The target is a nucleotidyltransferase from Cyanobacteriota: MSSRTWKLRVRDILIAIESIRQRTSGLTYEAFSKNETLVDSILYKYVVIGEAARQIPEEIQKLAPDVPWRLMNDIRNVIAHEYFQVRLDIVWQGIHEELPLLVEPLQHLLESEAED

The starting binder is a 126-residue nanobody: QVQLVESGGGLVQAGGSLRLSCAVSGRTISRYIMGWFRQAPGKEREFVAGISRSGRYTYVADSAKGRFTISRDNAKNSVYLQMDSLKPEDTALYYCAALGMSLLYDYYNEDFYDYWGQGTQVTVSS

In silico complex, binder last:
């Protein structure tokens, strides 16, 4: 896989994280959790994150060890198999405490000179 | 190397209280979601309580709700489990565990936790 291809997947993750931030900006948990359309759109962005992560070679993933690649790789399966049991309070916590922490490591990965 | 050491276990009468501590060394606790798990004899290890990196979000298993409180003190690099109104069924080996990020996953899945202590025994007599 060329370096351009996996860098596109990293950008896909960053775009999805920014979209989640924008869609949840200024909301309370109560407003978020009661908006089914918003919740579904956020979960779709998580699927995008997981699918993009699966397309990034393990050798590249190892260059950003603080990113939870193992958990990302399985996101679609979690959502598909546990759709009605996804806990929105945990999703909300992840949106505000965890997703922002992924931005800098992923941006540094894009600046990497690593090749496939 | 991240090391987790639990303390504060012991023998207590039903209805009593204990406070478990988990001291973390090697890295700051602020990097981790922290959880408490327990394993009674002959049973699978089960989730008890978890606390987010900032401490803003806490999760307590249904069997312990209203009786157990998880907290963290990042300055002391420690996490605590306050156990009140103890019952004989709370008798177990209690483990502290650390996890970097949960994303959308529930804290109760022990397979996601990267670091584990050796456990501290809690025994509740009737």
């Amino acid at each position: 896989m060329s370096s351009r291809t996996w860098k596109l997947r990293v950008r896909d993750i960053l775009i999805a994280i920014e979209s989640i931030r924008q869609r949840t900006s200024g909301l309370t948990y109560e407003a978020f959790s009661k908006n089914e359309t918003l919740v579904d759109s956020i979960l779709y962005k998580y699927v995008v994150i997981g699918e993009a992560a699966r397309q990034i070679p393990e050798e590249i993933q190892k260059l950003a060890p603080d990113v939870p690649w193992r958990l990302m790789n399985d996101i679609r399966n979690v959502i598909a198999h546990e759709y009605f049991q996804v806990r929105l309070d945990i999703v909300w916590q992840g949106i505000h405490e965890e997703l922002p922490l992924l931005v800098e490591p992923l941006q540094h990965l894009l600046e990497s000179e690593a090749e496939d | 190397q991240v090391q987790l050491v639990e303390s504060g276990g012991g023998l207590v009468q039903a209805g009593g209280s204990l406070r478990l501590s988990c001291a973390v060394s090697g890295r700051t606790i602020s990097r981790y979601i922290m959880g408490w798990f327990r394993q009674a004899p002959g049973k699978e290890r089960e989730f008890v309580a978890g606390i987010s990196r900032s401490g803003r979000y806490t999760y307590v298993a249904d069997s312990a709700k209203g009786r157990f409180t998880i907290s963290r003190d990042n300055a002391k690099n420690s996490v605590y489990l306050q156990m009140d109104s103890l019952k004989p069924e709370d008798t177990a080996l209690y483990y502290c565990a650390a996890l970097g990020m949960s994303l959308l996953y529930d804290y109760y899945n022990e397979d996601f936790y990267d670091y584990w202590g050796q456990g501290t025994q809690v025994t509740v007599s009737s």

The site is mostly helical. Target Y46, P68, L71, I75, V78 and I79 offer nonpolar surface, while target Q93, E97 and E98 offer polar partners. The starting binder engages it through CDR2 and CDR3. Numbering is sequential along each chain, not by an antibody scheme, and all replacements are in the binder. Structures and binding effects alike are computed estimates awaiting experimental confirmation.

## Candidate 1

Changing R to Y at position 53, R to E at 56, L to E at 104 and F to A at 112 is predicted to leave the binder far less able to bind than the starting design, the first incumbent. No reliable pose emerges. A plausible cause is the charge placed where binder L104 meets target Y46, V78 and I79, since burying a carboxylate is costly.

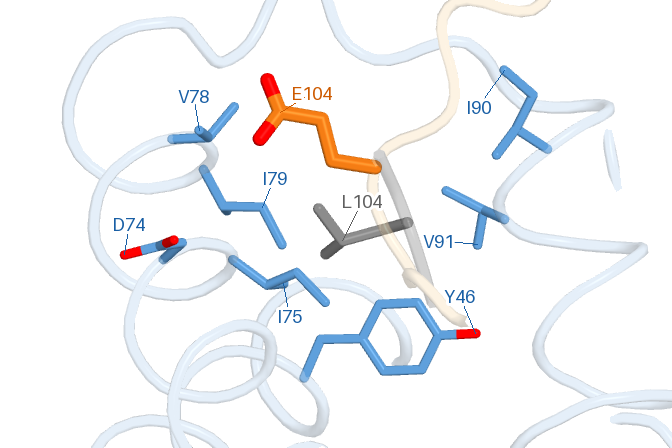
L to E at position 104 near target Y46, V78 and I79, with the old side chain gray, the new orange and target residues blue. These views use one predicted model apiece and draw its polar contacts as dashes; the text follows the consensus of the predictions, so the two can differ.

## Candidate 2

With Y to F at position 105, the model looks like a worse binder than the incumbent. Binder Y105 hydrogen-bonds to the backbone of target L71 and rests against target L71 and V78. Phenylalanine lacks the hydroxyl and only grazes the target, suggesting that the bond helps seat the ring in this background.

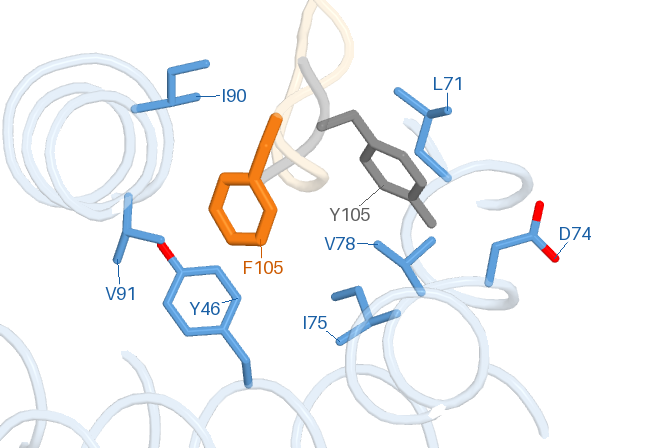
Y to F at position 105, with target Y46, L71 and V78.

## Candidate 3

After S to K at position 52, M to V at 101, L to H at 103 and D to Y at 111, predicted affinity is far lower than the incumbent's. The pose is uncertain. Lysine may disrupt the hydrogen bond from binder S52 to target E97, while shorter valine and polar histidine may fit poorly around target P68.

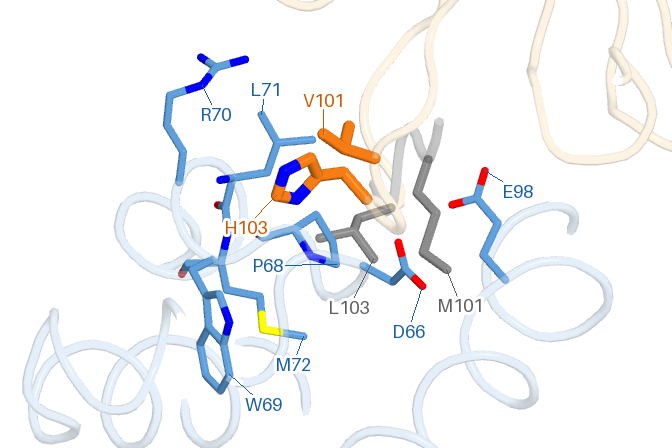
L to H at position 103 and M to V at 101, overlaid on the earlier pose, with target P68, L71 and E98.

## Candidate 4

Replacing Y with I at position 107 leaves computed affinity about as it is, and the incumbent stays. A hydrogen bond to target Q93 gives way to packing against target I90 and Q93, apparently an even trade.

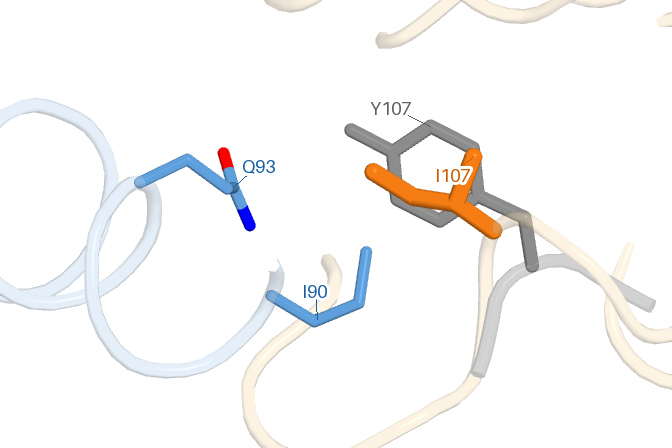
Y to I at position 107, with target I90 and Q93.

## Candidate 5

Changing Y to T at position 57, L to I at 103, Y to M at 107 and F to Q at 112 is expected to leave the binder much less able to bind. It cannot be placed reliably. Threonine probably cannot cover target W92, Q93 and E97 as binder Y57 does, and isoleucine's earlier branch may disturb packing at target P68 and L71.

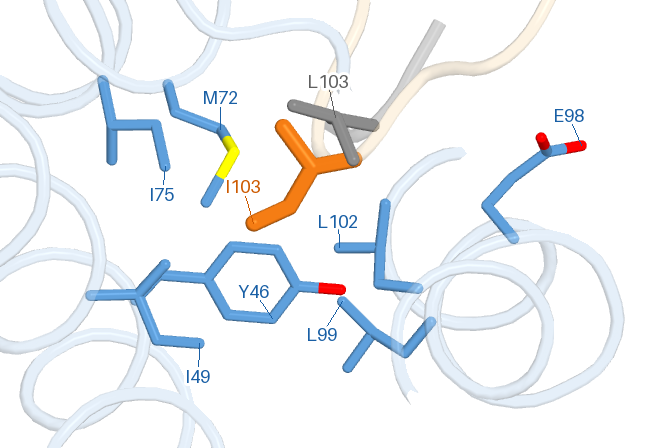
L to I at position 103, with target Y46, M72 and I75.

## Candidate 6

With I to N at position 33, the model looks like a better binder and becomes the incumbent. In CDR1, isoleucine merely brushes target Q93 and E98, whereas asparagine hydrogen-bonds to both, so an amide seems to suit this polar patch. Binder R53 also gains a salt bridge to target E98, although CDR2 backbone bonds to target E97 are lost.

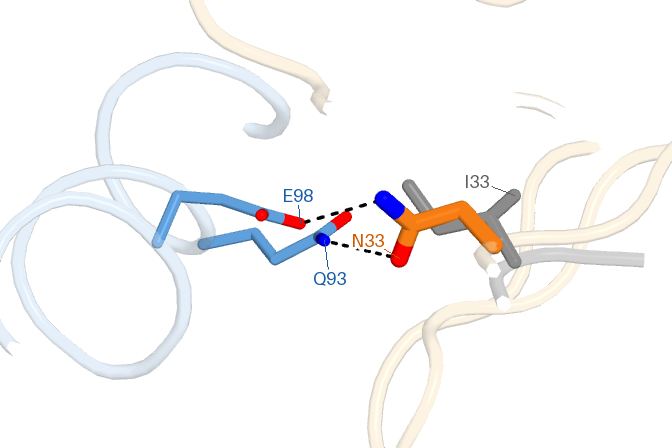
I to N at position 33, with target Q93 and E98.

## Candidate 7

After N to D at position 33, Y to F at 59, G to P at 100 and L to F at 104, modelled affinity is far lower than the incumbent's. Without a dependable pose, explanations are tentative: aspartate may repel target E98, proline may constrain CDR3, and binder F59 lacks the hydroxyl for bonding to target D89 and Q93.

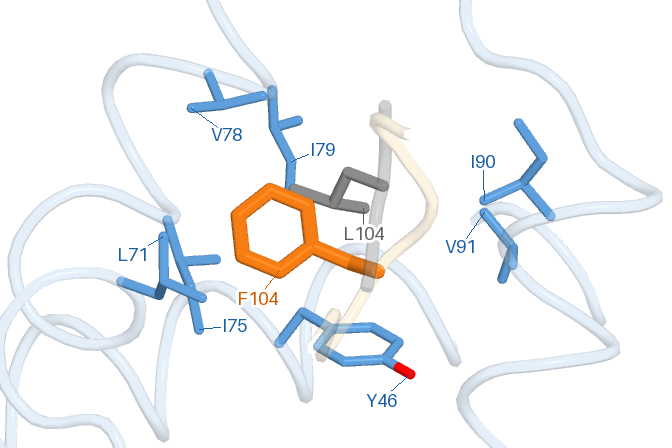
L to F at position 104, with target Y46, I75 and I79.

## Candidate 8

Combining N to I at position 33, M to P at 101, Y to P at 108 and F to Y at 112 greatly weakens predicted affinity. The reversion removes hydrogen bonds to target Q93 and E98. Binder P101 retains packing only with target P68, and binder P108 gives up target R87 and I90. The prolines may also distort CDR3.

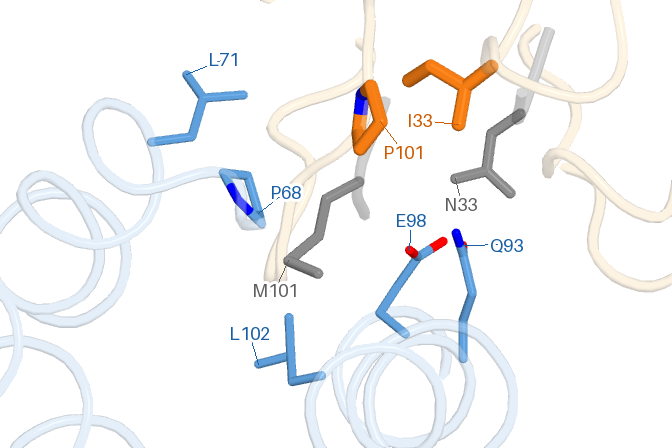
M to P at position 101 and N to I at 33, with target P68, Q93 and E98.

## Candidate 9

Changing R to Q at position 31, Y to A at 59, D to G at 106 and F to P at 112 is predicted to leave the binder less able to bind. The clearest loss is at binder position 59, where alanine no longer reaches target D89, I90 or Q93. Binder R31 and D106 have little contact to lose, and binder P112 still meets target L71.

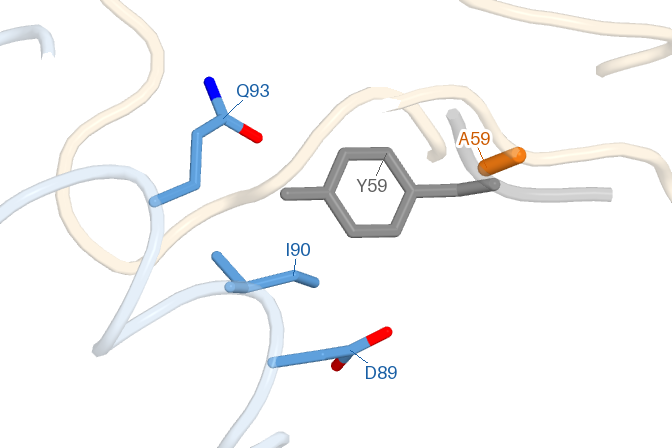
Y to A at position 59, with target D89, I90 and Q93.

## Candidate 10

With S to H at position 54, L to W at 103 and Y to S at 107, the model looks like a far worse binder than the incumbent. Its placement is unresolved. Tryptophan may be too bulky where binder L103 fits against target Y46 and I75, and the other replacements put hydrogen bonds to target E97 and Q93 at risk.

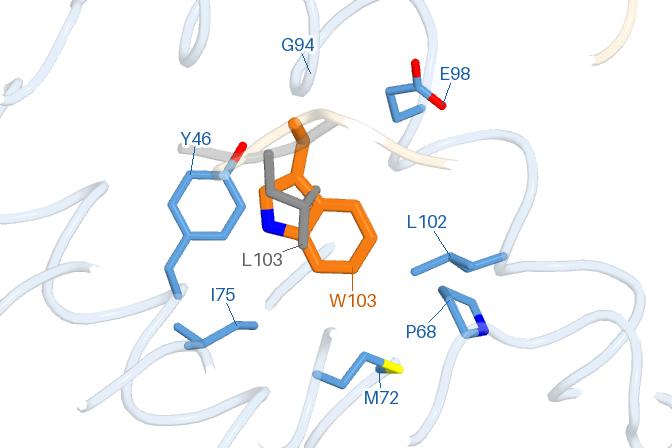
L to W at position 103, with target Y46, M72 and I75.

## Candidate 11

After Y to A at position 59 alone, computed affinity is far lower than the incumbent's. The ring's packing against target D89 and I90 disappears, as do hydrogen bonds to target Q93 and the D89 backbone, which suggests an anchoring role. The contacts do not explain why candidate 9, carrying the same replacement, suffers less.

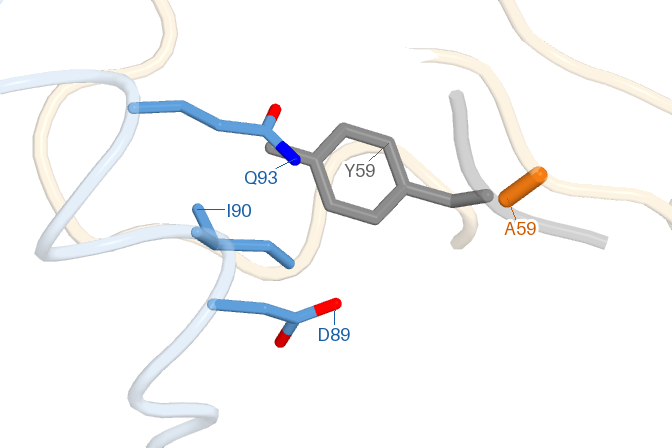
Y to A at position 59, beside target D89, I90 and Q93.

## Candidate 12

Combining Y to I at position 57, L to N at 104, Y to D at 105 and D to E at 111 sharply weakens predicted affinity. No trustworthy pose results. As in candidate 1, a polar group replaces binder L104, probably a poor match for target Y46, I75, V78 and I79, though the lost aromatic rings may also matter.

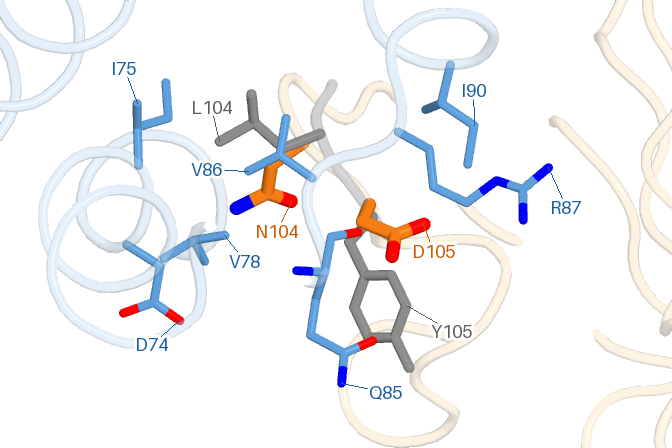
L to N at position 104 and Y to D at 105, overlaid on the earlier pose, with target I75, V78 and Q85.

## Candidate 13

Changing M to P at position 101 is expected to leave the binder far less able to bind. Flexible methionine spans target P68, L71, E98 and L102, of which proline keeps only L71. Binder L103 and L104 also lose contacts, suggesting that proline both shortens the reach and reshapes the loop.

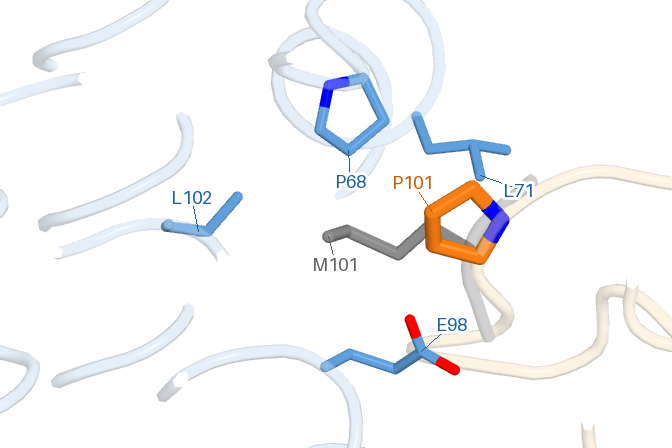
M to P at position 101, with target P68, L71, E98 and L102.

## Candidate 14

With S to K at position 54, Y to K at 105, Y to R at 108 and F to V at 112, the model looks like a much worse binder than the incumbent. Binder Y108 hydrogen-bonds to target R87, whereas arginine brings a like charge close, probably causing repulsion. Binder V112 loses target R70 and L71. Both lysines find contacts, evidently without compensating.

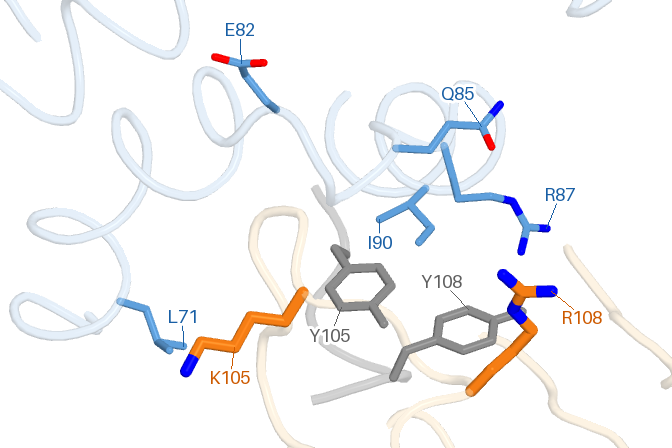
Y to K at position 105 and Y to R at 108, with target L71, Q85 and R87.

## Candidate 15

After S to V at position 52, Y to F at 57, L to P at 104 and D to L at 106, predicted affinity is far lower than the incumbent's. Valine cannot keep serine's hydrogen bond to target E97, and binder F57 loses target W92. Proline abandons the nonpolar patch around target I75 for target I90. New packing between binder L106 and target V78 seems insufficient recompense.

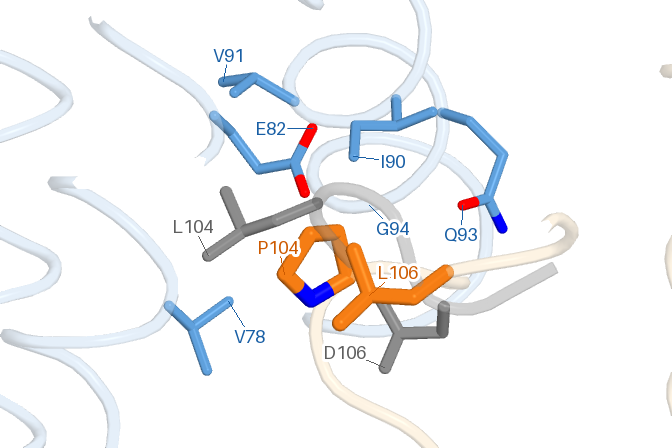
L to P at position 104 and D to L at 106, with the old binder overlaid on the new pose, near target V78 and I90.

## Candidate 16

Combining R to K at position 56, M to F at 101 and Y to F at 105 improves predicted affinity, giving a new incumbent. Binder F101 lies against target P68, E98, L101 and L102, plausibly filling this largely nonpolar spot well. Binder K56 remains peripheral.

Binder residue 105 shifts from target Q85 to nonpolar V78. Unlike in candidate 2, the outgoing tyrosine has no hydrogen bond to target L71 to lose, which may make the replacement tolerable here. No single replacement can be credited.

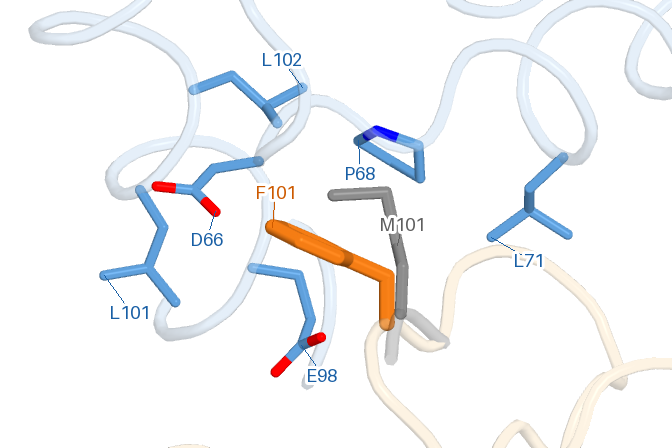
M to F at position 101, with target P68, E98, L101 and L102.

## Candidate 17

Changing G to R at position 100, Y to E at 108, N to D at 109 and F to R at 112 is predicted to leave the binder better able to bind, and all four are carried forward. Binder R100 hydrogen-bonds to the backbone of target D66. Binder R112 keeps the packing against target L71 and adds a salt bridge to target D74. These gains may outweigh the hydrogen bond to target R87 lost at position 108. Binder D109 makes no lasting contact.

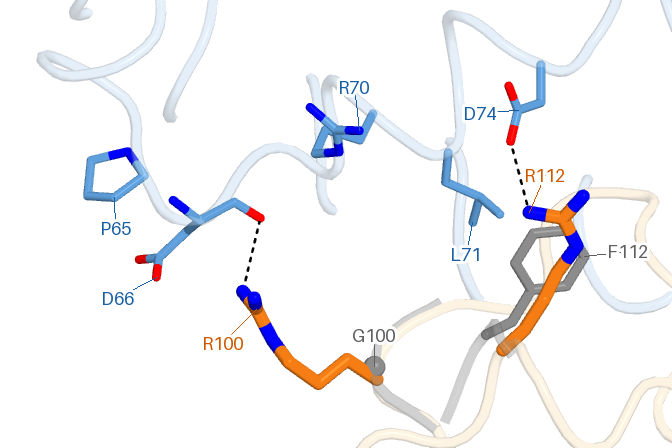
G to R at position 100 and F to R at 112, with target D66, L71 and D74.

## Candidate 18

With R to K at position 100, F to G at 101, S to T at 102 and L to V at 103, the model looks like a far worse binder than the incumbent. Binder K100 and G101 disengage, V103 only skims the surface, and the backbone bonds from binder positions 102 and 103 to target E98 vanish. Binder T102 packs near target P68, apparently too little to replace the ring.

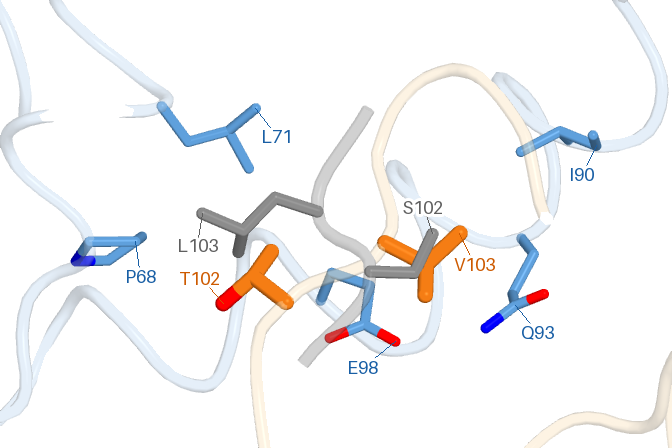
L to V at position 103 and S to T at 102, with the old binder overlaid on the new pose, near target P68, L71 and E98.

## The resulting design

The best design is candidate 17, predicted to bind far better than the start, with a confidently modelled interface: QVQLVESGGGLVQAGGSLRLSCAVSGRTISRYNMGWFRQAPGKEREFVAGISRSGKYTYVADSAKGRFTISRDNAKNSVYLQMDSLKPEDTALYYCAALRFSLLFDYEDEDRYDYWGQGTQVTVSS

It carries binder N33, K56, R100, F101, F105, E108, D109 and R112.

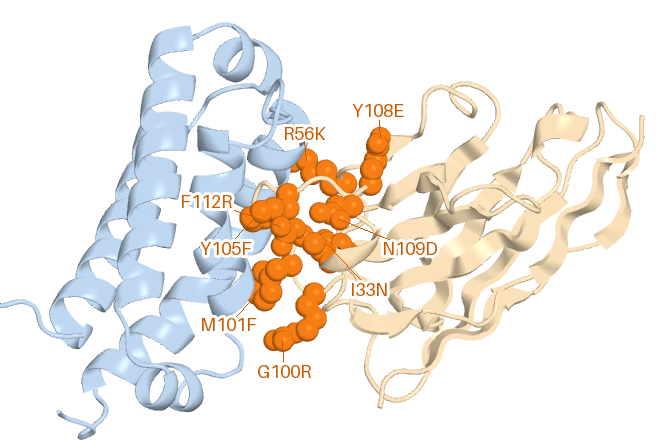
The final complex, with the target pale blue, the binder pale orange and side chains differing from the start as orange spheres.

The predictions favor a hydrophobic CDR3 core: a large nonpolar side chain at binder position 101 against target P68 and L102, and leucines at 103 and 104 against target L71, Y46, I75 and I79. Whether phenylalanine suits position 105 appears to depend on context. In CDR2, they favor tyrosine at 59 against target D89 and I90 and, on less direct evidence, at 57 against target W92.

Around this core, they favor matched polar groups: binder N33 and the backbone of 102 and 103 for target E98, serines at 52 and 54 for target E97, and arginines at 53, 100 and 112 for target E98, D66 and D74, respectively. Position 107 accepts tyrosine or isoleucine.

Single replacements argue against alanine at 59 and proline at 101. Combined replacements suggest also avoiding polar residues at 104, changes of size or shape at 103, and positive charge beside target R87.